# Learning what a gene transfer agent protein wants from a small helical binder

The most distinctive feature of this site is a phenylalanine: a large aromatic side chain on a loop of the target, beside a groove lined by helices. The target is a gene transfer agent family protein from Symbiobacterium, and the sequence here may be only one domain of it. The binder is a 65-residue minibinder that meets it mainly with two helices.

Target sequence: MQYVNIELDKPRRIRFDTNALCDAEEALGVGIGAMMNQQMGFRAIRALLWAGLRWEDRGLTLERTGRLMQQFLENGGGFDALAEKVTSALLASGLFKTQGDEGNGEAEAAT

Starting design: SLEELLKRKEEVEEIMEEVLKMQEEYDENEEIDEVLKHMAPVLIGFLQIIYNAVERKIEEAEEEN

Predicted starting complex, target first:
């Protein structure tokens, strides 16, 4: 499984696996339809960002994740940049392959 | 630069096509994990946000010249 770098309060790494996706869905308290209906905005990104950061920060809460997002935006980041980071990490997880030609490229993100 | 933004737009379009194909294949395959099926539309939504932002930046770059 691979990760994506994001600069928040410090350099952090976003990584998704199946459990992280389940965590994000539970944090929203709703299924897929509600994600689409509730504006693909702060709530959805916060849930996914939180879930993707937890592998390195098990004490991270949704509330603290929201504050980290706020700081990111205040420091000149954009909402599109948050969406890009989350999307890149989801795609890098290898969970969304279409019967993959690329299943072999999943080396751990070791330095 | 406008050239970098146009390149990024193409990259986002290619990713969107790939995810749409994935969604169609997932809809036809009962063995795909339900969580993954649920996340395909979410990915499309995020890609749309990114695409719209890139287009706005392109428009701004064109207007400044």
């Amino acid at each position: 499984m691979q990760y994506v770098n994001i600069e928040l309060d410090k350099p952090r790494r976003i990584r998704f696996d199946t459990n992280a996706l389940c965590d994000a869905e539970e944090a929203l308290g709703v299924g897929i339809g509600a994600m689409m209906n509730q504006q693909m905005g702060f709530r959805a990104i916060r849930a996914l960002l939180w879930a993707g950061l937890r592998w390195e920060d098990r004490g991270l809460t949704l509330e603290r994740t929201g504050r980290l997002m706020q700081q990111f935006l205040e420091n000149g980041g954009g909402f599109d940049a948050l969406a890009e980071k989350v999307t890149s990490a989801l795609l890098a997880s290898g969970l969304f392959k279409t019967q993959g030609d690329e299943g072999n490229g999943e080396a751990e993100a070791a330095t | 630069s406008l050239e970098e933004l146009l390149k990024r737009k193409e990259e986002v379009e290619e990713i969107m096509e790939e995810v749409l194909k994935m969604q169609e294949e997932y809809d036809e395959n009962e063995e795909i994990d339900e969580v993954l099926k649920h996340m395909a539309p979410v990915l499309i939504g995020f890609l749309q946000i990114i695409y719209n932002a890139v287009e706005r930046k392109i428009e701004e770059a064109e207007e400044e010249n």

That phenylalanine is the target's Phe96. In the starting design, binder residues Met22, Tyr26, Leu36, Met39 and Leu43 all lie against it. Further along the binder's second helix, Phe46, Leu47, Ile49 and Ile50 cover the target's helices. Charged and polar contacts sit around them: binder Arg8 with target Glu84, Lys57 with Asp80, and His38 with Glu25.

Structures and outcomes alike are computed, not measured: models generated the interfaces, and scoring them gave the predicted effects. Whether any of these designs really binds is unknown. Each candidate below edits the template, meaning the best design so far.

1. What happens if Leu43, in the middle of the binder's second helix, becomes the much bulkier Trp? Leu43→Trp is computed to be strongly unfavorable, so the template stays as it is. The original Leu sits against the target's Thr87, Leu90 and Phe96. The model finds no settled placement for the Trp, so its new contacts can't be read. A likely reason is size: a space filled by Leu may not admit a large double ring.

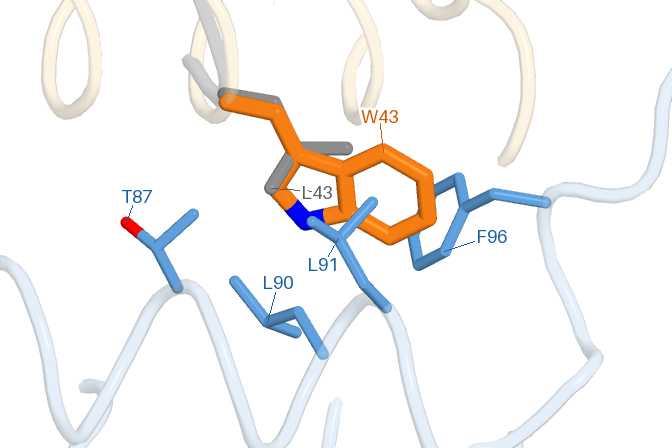
Leu43→Trp laid onto the earlier design's pose, with the old side chain gray, the new one orange and the target's Thr87, Leu90, Leu91 and Phe96 blue. The close-ups each come from a single predicted structure, whose polar contacts are dashed; the discussion ignores those that don't recur across predictions.

2. Does trimming one carbon from Ile49, further along the same helix, matter? Ile49→Val is predicted to be neutral, and the template is kept. Ile49 rests on the target's Phe79, and Val49 does the same. Both side chains are nonpolar and similar in shape, which probably explains why so little changes.

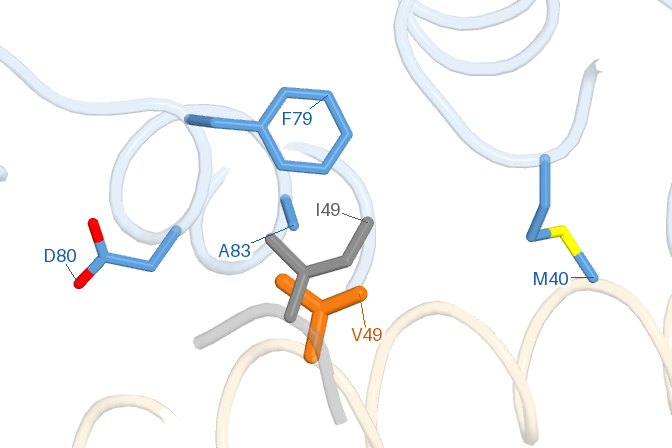
Ile49→Val beside the target's Met40, Phe79, Asp80 and Ala83.

3. Can three neighbors on the second helix change together: Val42→Ile, Leu47→Ser and Ile50→Tyr? The combination is a predicted loss, and none of it is carried forward. In the template, Val42 makes only faint contact with the target's Ile32, Met36 and Leu48, while Leu47 covers Thr87 and Ile50 covers Ala83 and Glu84. The new interface isn't modelled with confidence. Ser47 gives up nonpolar surface, which may contribute, but the three effects can't be separated.

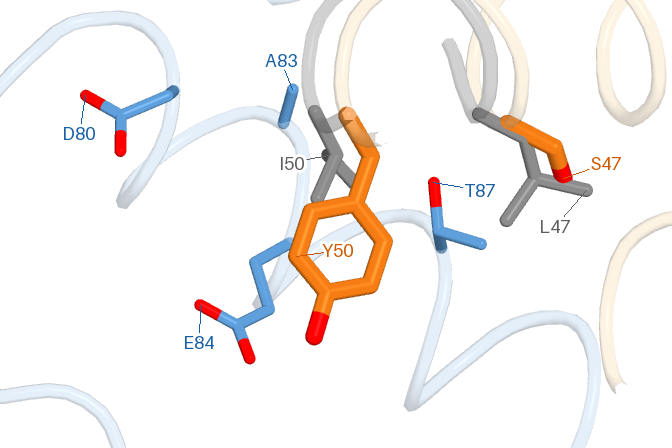
Ile50→Tyr and Leu47→Ser laid onto the earlier design's pose, near the target's Asp80, Ala83, Glu84 and Thr87.

4. What if Ile50 changes alone, to its isomer Leu? Ile50→Leu is predicted to be neutral, so the template stands. The residue keeps its contact with the target's Glu84 but trades Ala83 for Thr87. Elsewhere, binder Ile15, Val35 and Met39 gain contacts with target Leu91, Cys22 and Glu25, while Tyr26 loses its hydrogen bond to the backbone of Lys97 and Lys57 its salt bridge with Asp80. These gains and losses may roughly cancel.

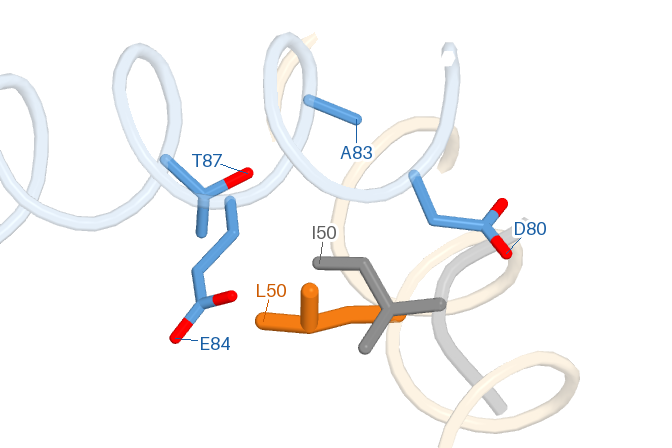
Ile50→Leu beside the target's Asp80, Ala83, Glu84 and Thr87.

5. How does a mixed set fare: Lys37→Tyr, Leu43→Met and Ile50→Asn? It is computed to be unfavorable, and the template is unchanged. Lys37 had no steady contact with the target, whereas Leu43 touched Thr87, Leu90 and Phe96, and Ile50 touched Ala83 and Glu84. The replacements have no reliable modelled positions. Asn50 puts a polar group where a nonpolar one sat, a plausible cost, though the set doesn't isolate it.

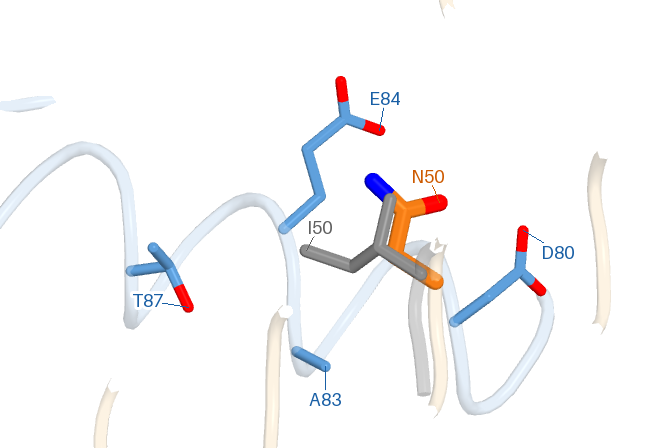
Ile50→Asn laid onto the earlier design's pose, near the target's Asp80, Ala83, Glu84 and Thr87.

6. Is Val42, which only grazes the target, free to shrink? Val42→Ala is predicted to be deleterious, and Val42 remains. Its contacts with the target's Ile32, Met36 and Leu48 are slight, and the model gives no dependable view of what replaces them. Ala offers less nonpolar surface, which may be part of the answer, but such faint contacts don't fully explain the loss.

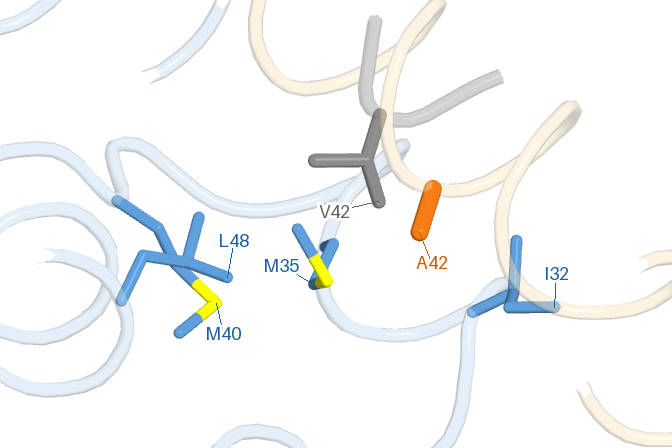
Val42→Ala beside the target's Ile32, Met35, Met40 and Leu48.

7. Would a larger aromatic serve better at Phe46, on the second helix? Phe46→Trp is a predicted loss, so the template keeps Phe. That Phe lies among the target's Ala44, Ile45, Leu48 and Val86. No trustworthy placement emerges for Trp46. As the surroundings are already occupied, the extra bulk is a reasonable suspect.

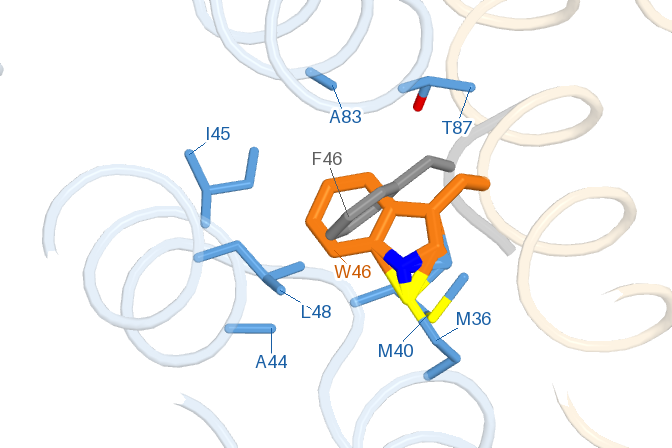
Phe46→Trp beside the target's Met36, Met40, Ala44, Ile45, Leu48, Ala83 and Thr87.

8. Now three edits spread along the second helix: His38→Arg, Phe46→Gln and Ile50→Val. What do they do together? They are predicted to be deleterious, and all three are dropped. His38 had a hydrogen bond to the target's Glu25, Phe46 covered Ala44, Ile45, Leu48 and Val86, and Ile50 met Ala83 and Glu84. The new contacts are uncertain. Gln46 places a polar side chain among nonpolar neighbors, a likely handicap, but the blame can't be assigned.

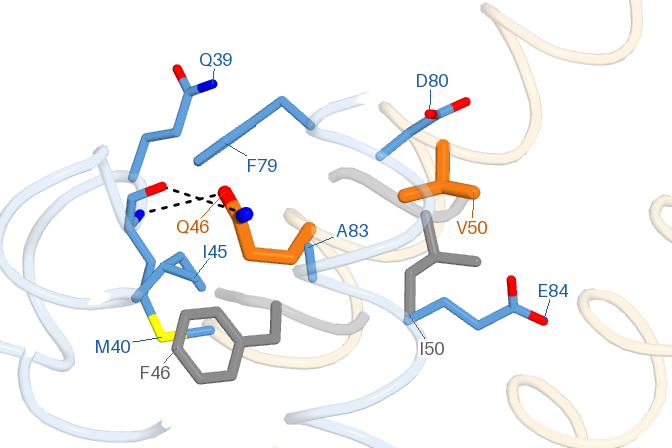
Phe46→Gln and Ile50→Val beside the target's Gln39, Met40, Ile45, Phe79, Asp80, Ala83 and Glu84.

9. What about the turn between the helices, with Glu25→Pro late in the first helix, Asp33→Glu in the loop and Val35→Ser early in the second? This candidate is computed to be unfavorable, and the template holds. Binder Glu25 made slight contact with the target's Thr98, Asp33 made none that was steady, and Val35 rested on Leu21. The altered interface is not confidently modelled. Pro is generally a poor fit inside a helix, so it may be involved, but the edits were never separated.

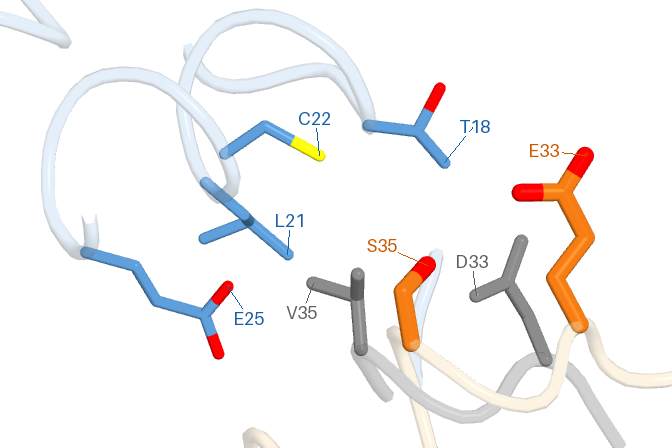
Val35→Ser and Asp33→Glu near the target's Thr18, Leu21, Cys22 and Glu25.

10. Can an aromatic ring replace the flexible Met39, at the center of the second helix's contact face? Met39→Phe is predicted to be beneficial, and it joins the template. Met39 touched the target's Leu21, Leu48, Leu90 and Phe96. Phe39 keeps all of these but Leu90 and adds Ala24, Glu25 and Leu28, while binder Ile49 now also meets Asp80. The broad nonpolar ring probably covers more of this groove.

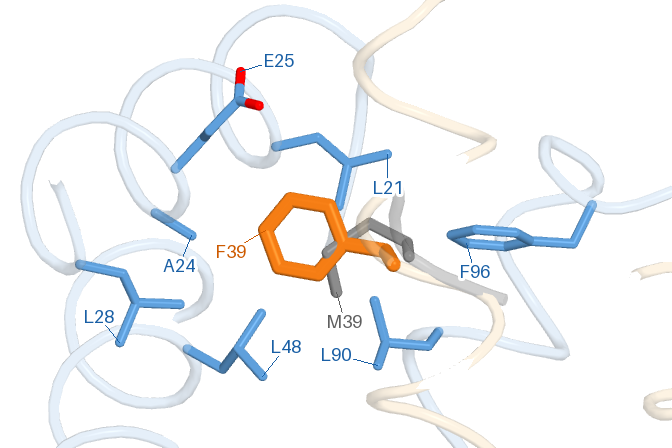
Met39→Phe beside the target's Leu21, Ala24, Glu25, Leu28, Leu48, Leu90 and Phe96.

11. On the first helix, what follows from replacing Met22 with the more compact Ile? Met22→Ile is a predicted gain, and the template now carries it alongside Phe39. Contacts with the target's Phe96 and Thr98 remain, and Lys97 is added. Binder Tyr26 also gains a hydrogen bond to the backbone of Leu95. Ile stays nonpolar, as the neighboring Phe96 would seem to favor.

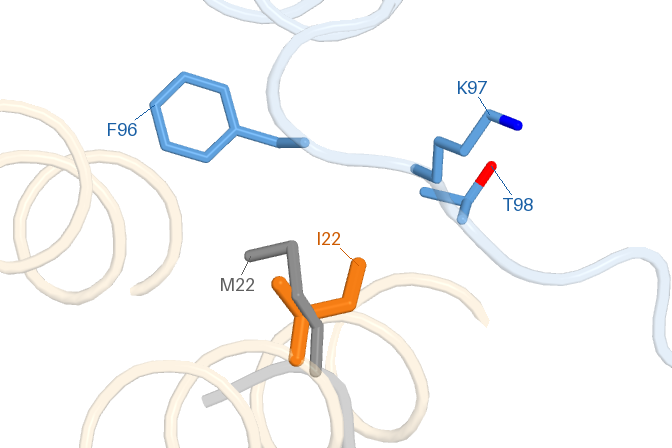
Met22→Ile beside the target's Phe96, Lys97 and Thr98.

12. Will the interface accept more positive charge, through Val19→Ile, Phe39→Arg and Lys57→Arg? Together these are computed to be strongly unfavorable, and the template keeps its residues. Val19 had no steady contact, and Lys57 held a salt bridge with the target's Asp80. Phe39 was surrounded by Leu21, Ala24, Glu25, Leu28, Ile32, Leu48 and Phe96. The model settles on no clear arrangement. A charged Arg in that largely nonpolar setting is the likeliest problem, though this remains an inference from a group.

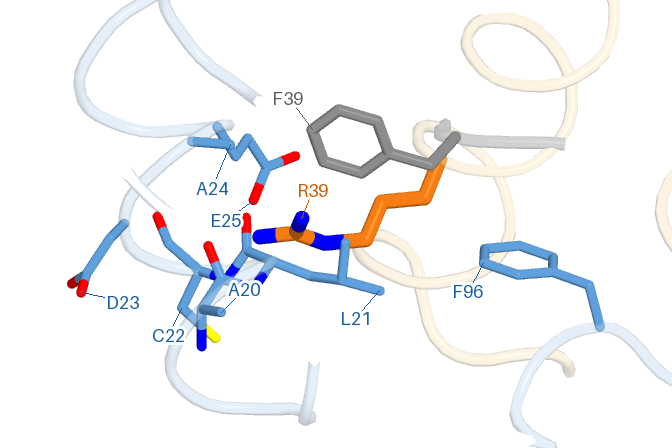
Phe39→Arg laid onto the earlier design's pose, near the target's Ala20, Leu21, Cys22, Asp23, Ala24, Glu25 and Phe96.

13. What do Arg8→His and Glu18→Tyr on the first helix do, combined with Phe46→Leu on the second? The trio is predicted to be beneficial, and all three edits enter the template. His8 replaces Arg8's salt bridge to the target's Glu84 with a hydrogen bond. Tyr18, where Glu only skimmed Thr98, now contacts and hydrogen-bonds Asp101. Leu46 keeps Met40 and Leu48, gains Ala83, and gives up Ala44, Ile45, Val86 and Leu90, while binder Leu43 reaches Leu91. Removing a negative charge near Asp101 may help, but no single edit can claim the credit.

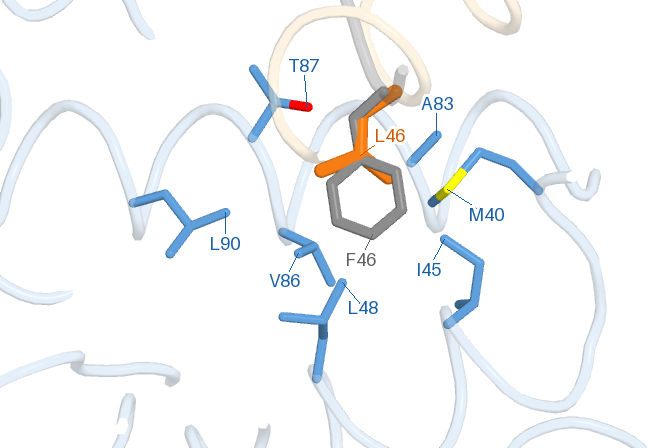
Phe46→Leu beside the target's Met40, Ile45, Leu48, Ala83, Val86, Thr87 and Leu90.

14. Does position 22 need to be nonpolar? Ile22→Gln puts that to the test, and it is computed to be unfavorable; Ile22 stays. Ile22 covered the target's Phe96, Lys97 and Thr98, whereas Gln22 has no steady contact. The whole pose shifts: Tyr18 loses Asp101 and binder Glu25 loses Thr98, even as Val35, Phe39 and Pro41 pick up Phe96, Ile32 and Met35. Polar Gln is probably a poor partner for Phe96.

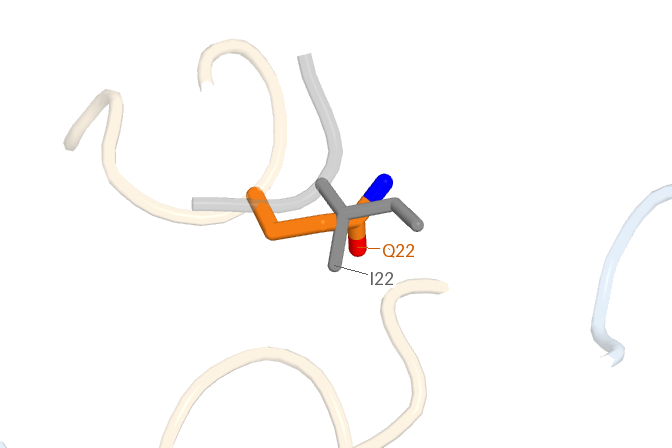
Ile22→Gln, with the old binder laid onto the new pose and no target residue close enough to be drawn.

15. If Val42 grows by one carbon instead of shrinking, what changes? Val42→Ile is predicted to be neutral, and the template keeps Val. Contact with the target's Leu48 persists, while Met35 is exchanged for Ile32. Phe39 gains Leu90, but Tyr26 loses its contact with Phe96. The swap keeps a similar nonpolar character, consistent with little net effect.

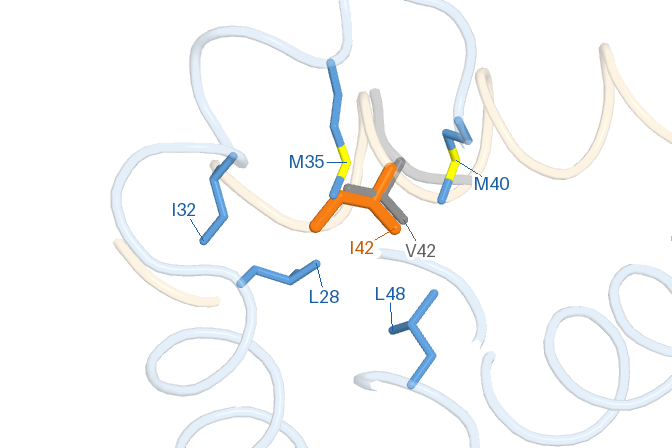
Val42→Ile beside the target's Leu28, Ile32, Met35, Met40 and Leu48.

16. What becomes of the first helix's polar contacts under His8→Arg, Tyr18→Phe and Glu25→Tyr? This is a large predicted loss, and none of the edits is kept. His8 and Tyr18 had hydrogen bonds to the target's Glu84 and Asp101, and binder Glu25 had one to the backbone of Gln99 as well as contact with Thr98. The replacements can't be placed reliably. Phe18 lacks the hydroxyl group of Tyr, so a lost polar contact may matter, but the three edits are entangled.

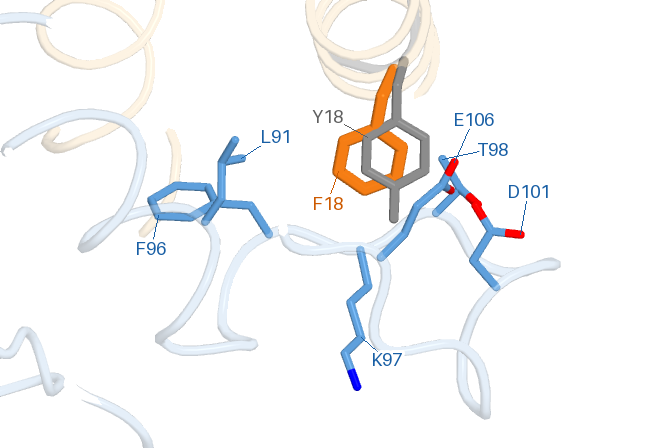
Tyr18→Phe laid onto the earlier design's pose, near the target's Leu91, Phe96, Lys97, Thr98, Asp101 and Glu106.

17. Is there room for a larger side chain at Ala40, on the second helix beside Phe39? Ala40→Val is a predicted gain, and the template takes it up. Ala40 scarcely reached the target's Phe96, while Val40 makes a firm contact with it, and Phe39 regains Ile32. The added nonpolar surface against an aromatic ring is a natural explanation.

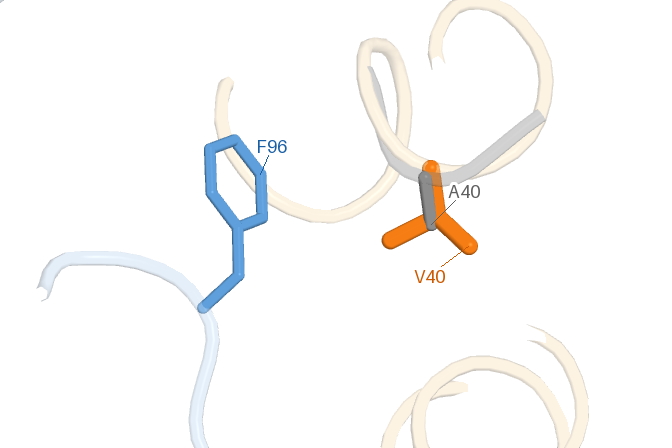
Ala40→Val beside the target's Phe96.

The last template is the best design overall, predicted to be far better than the start. It carries Arg8→His, Glu18→Tyr, Met22→Ile, Met39→Phe, Ala40→Val and Phe46→Leu.

Final design: SLEELLKHKEEVEEIMEYVLKIQEEYDENEEIDEVLKHFVPVLIGLLQIIYNAVERKIEEAEEEN

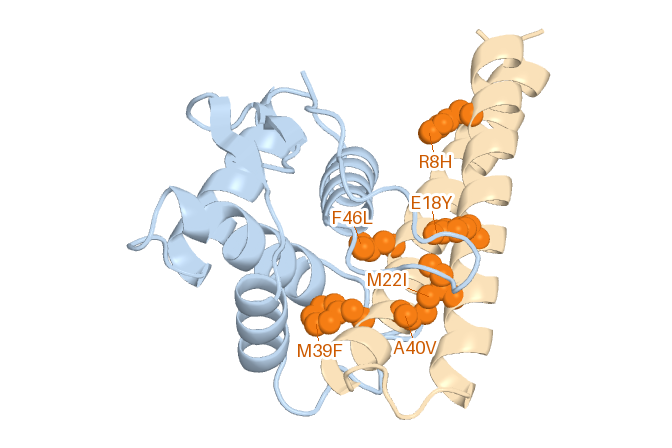
The whole final complex, with the target pale blue, the binder pale orange and the side chains that differ from the start shown as orange spheres.

What does this target want from a binder? Above all, the predictions favor nonpolar cover around its Phe96. At binder position 22, Ile is preferred to Met, and Gln is disfavored. Position 39 favors an aromatic Phe over Met, and Arg there appeared only in a strongly losing group. Position 40 favors Val over Ala. Leu36 also touches Phe96 but was never varied.

Further along the second helix, nonpolar character matters, and so does size. Leu43 should not become Trp, and Met there appeared only in a losing group. Position 42 accepts Val or Ile but not Ala. At 46, Trp is disfavored; Leu arrived with a winning trio and Gln with a losing one, so neither is settled alone. Position 49 tolerates Ile or Val, and position 50 Ile or Leu. Ser at 47, and Tyr, Asn or Val at 50, were seen only in losing combinations.

Around this core, the target offers acidic and polar partners. In the final model, His8 meets Glu84, Tyr18 meets Asp101, His38 meets the target's Glu25 and Lys57 meets Asp80. Binder Glu25 and Tyr26 hydrogen-bond to the loop's backbone. Keeping these contacts looks prudent, but their individual worth is untested.

The predictions therefore favor well-fitted nonpolar side chains at the center and polar ones at the edge. They advise against polar groups facing Phe96, and against Trp at positions 43 and 46.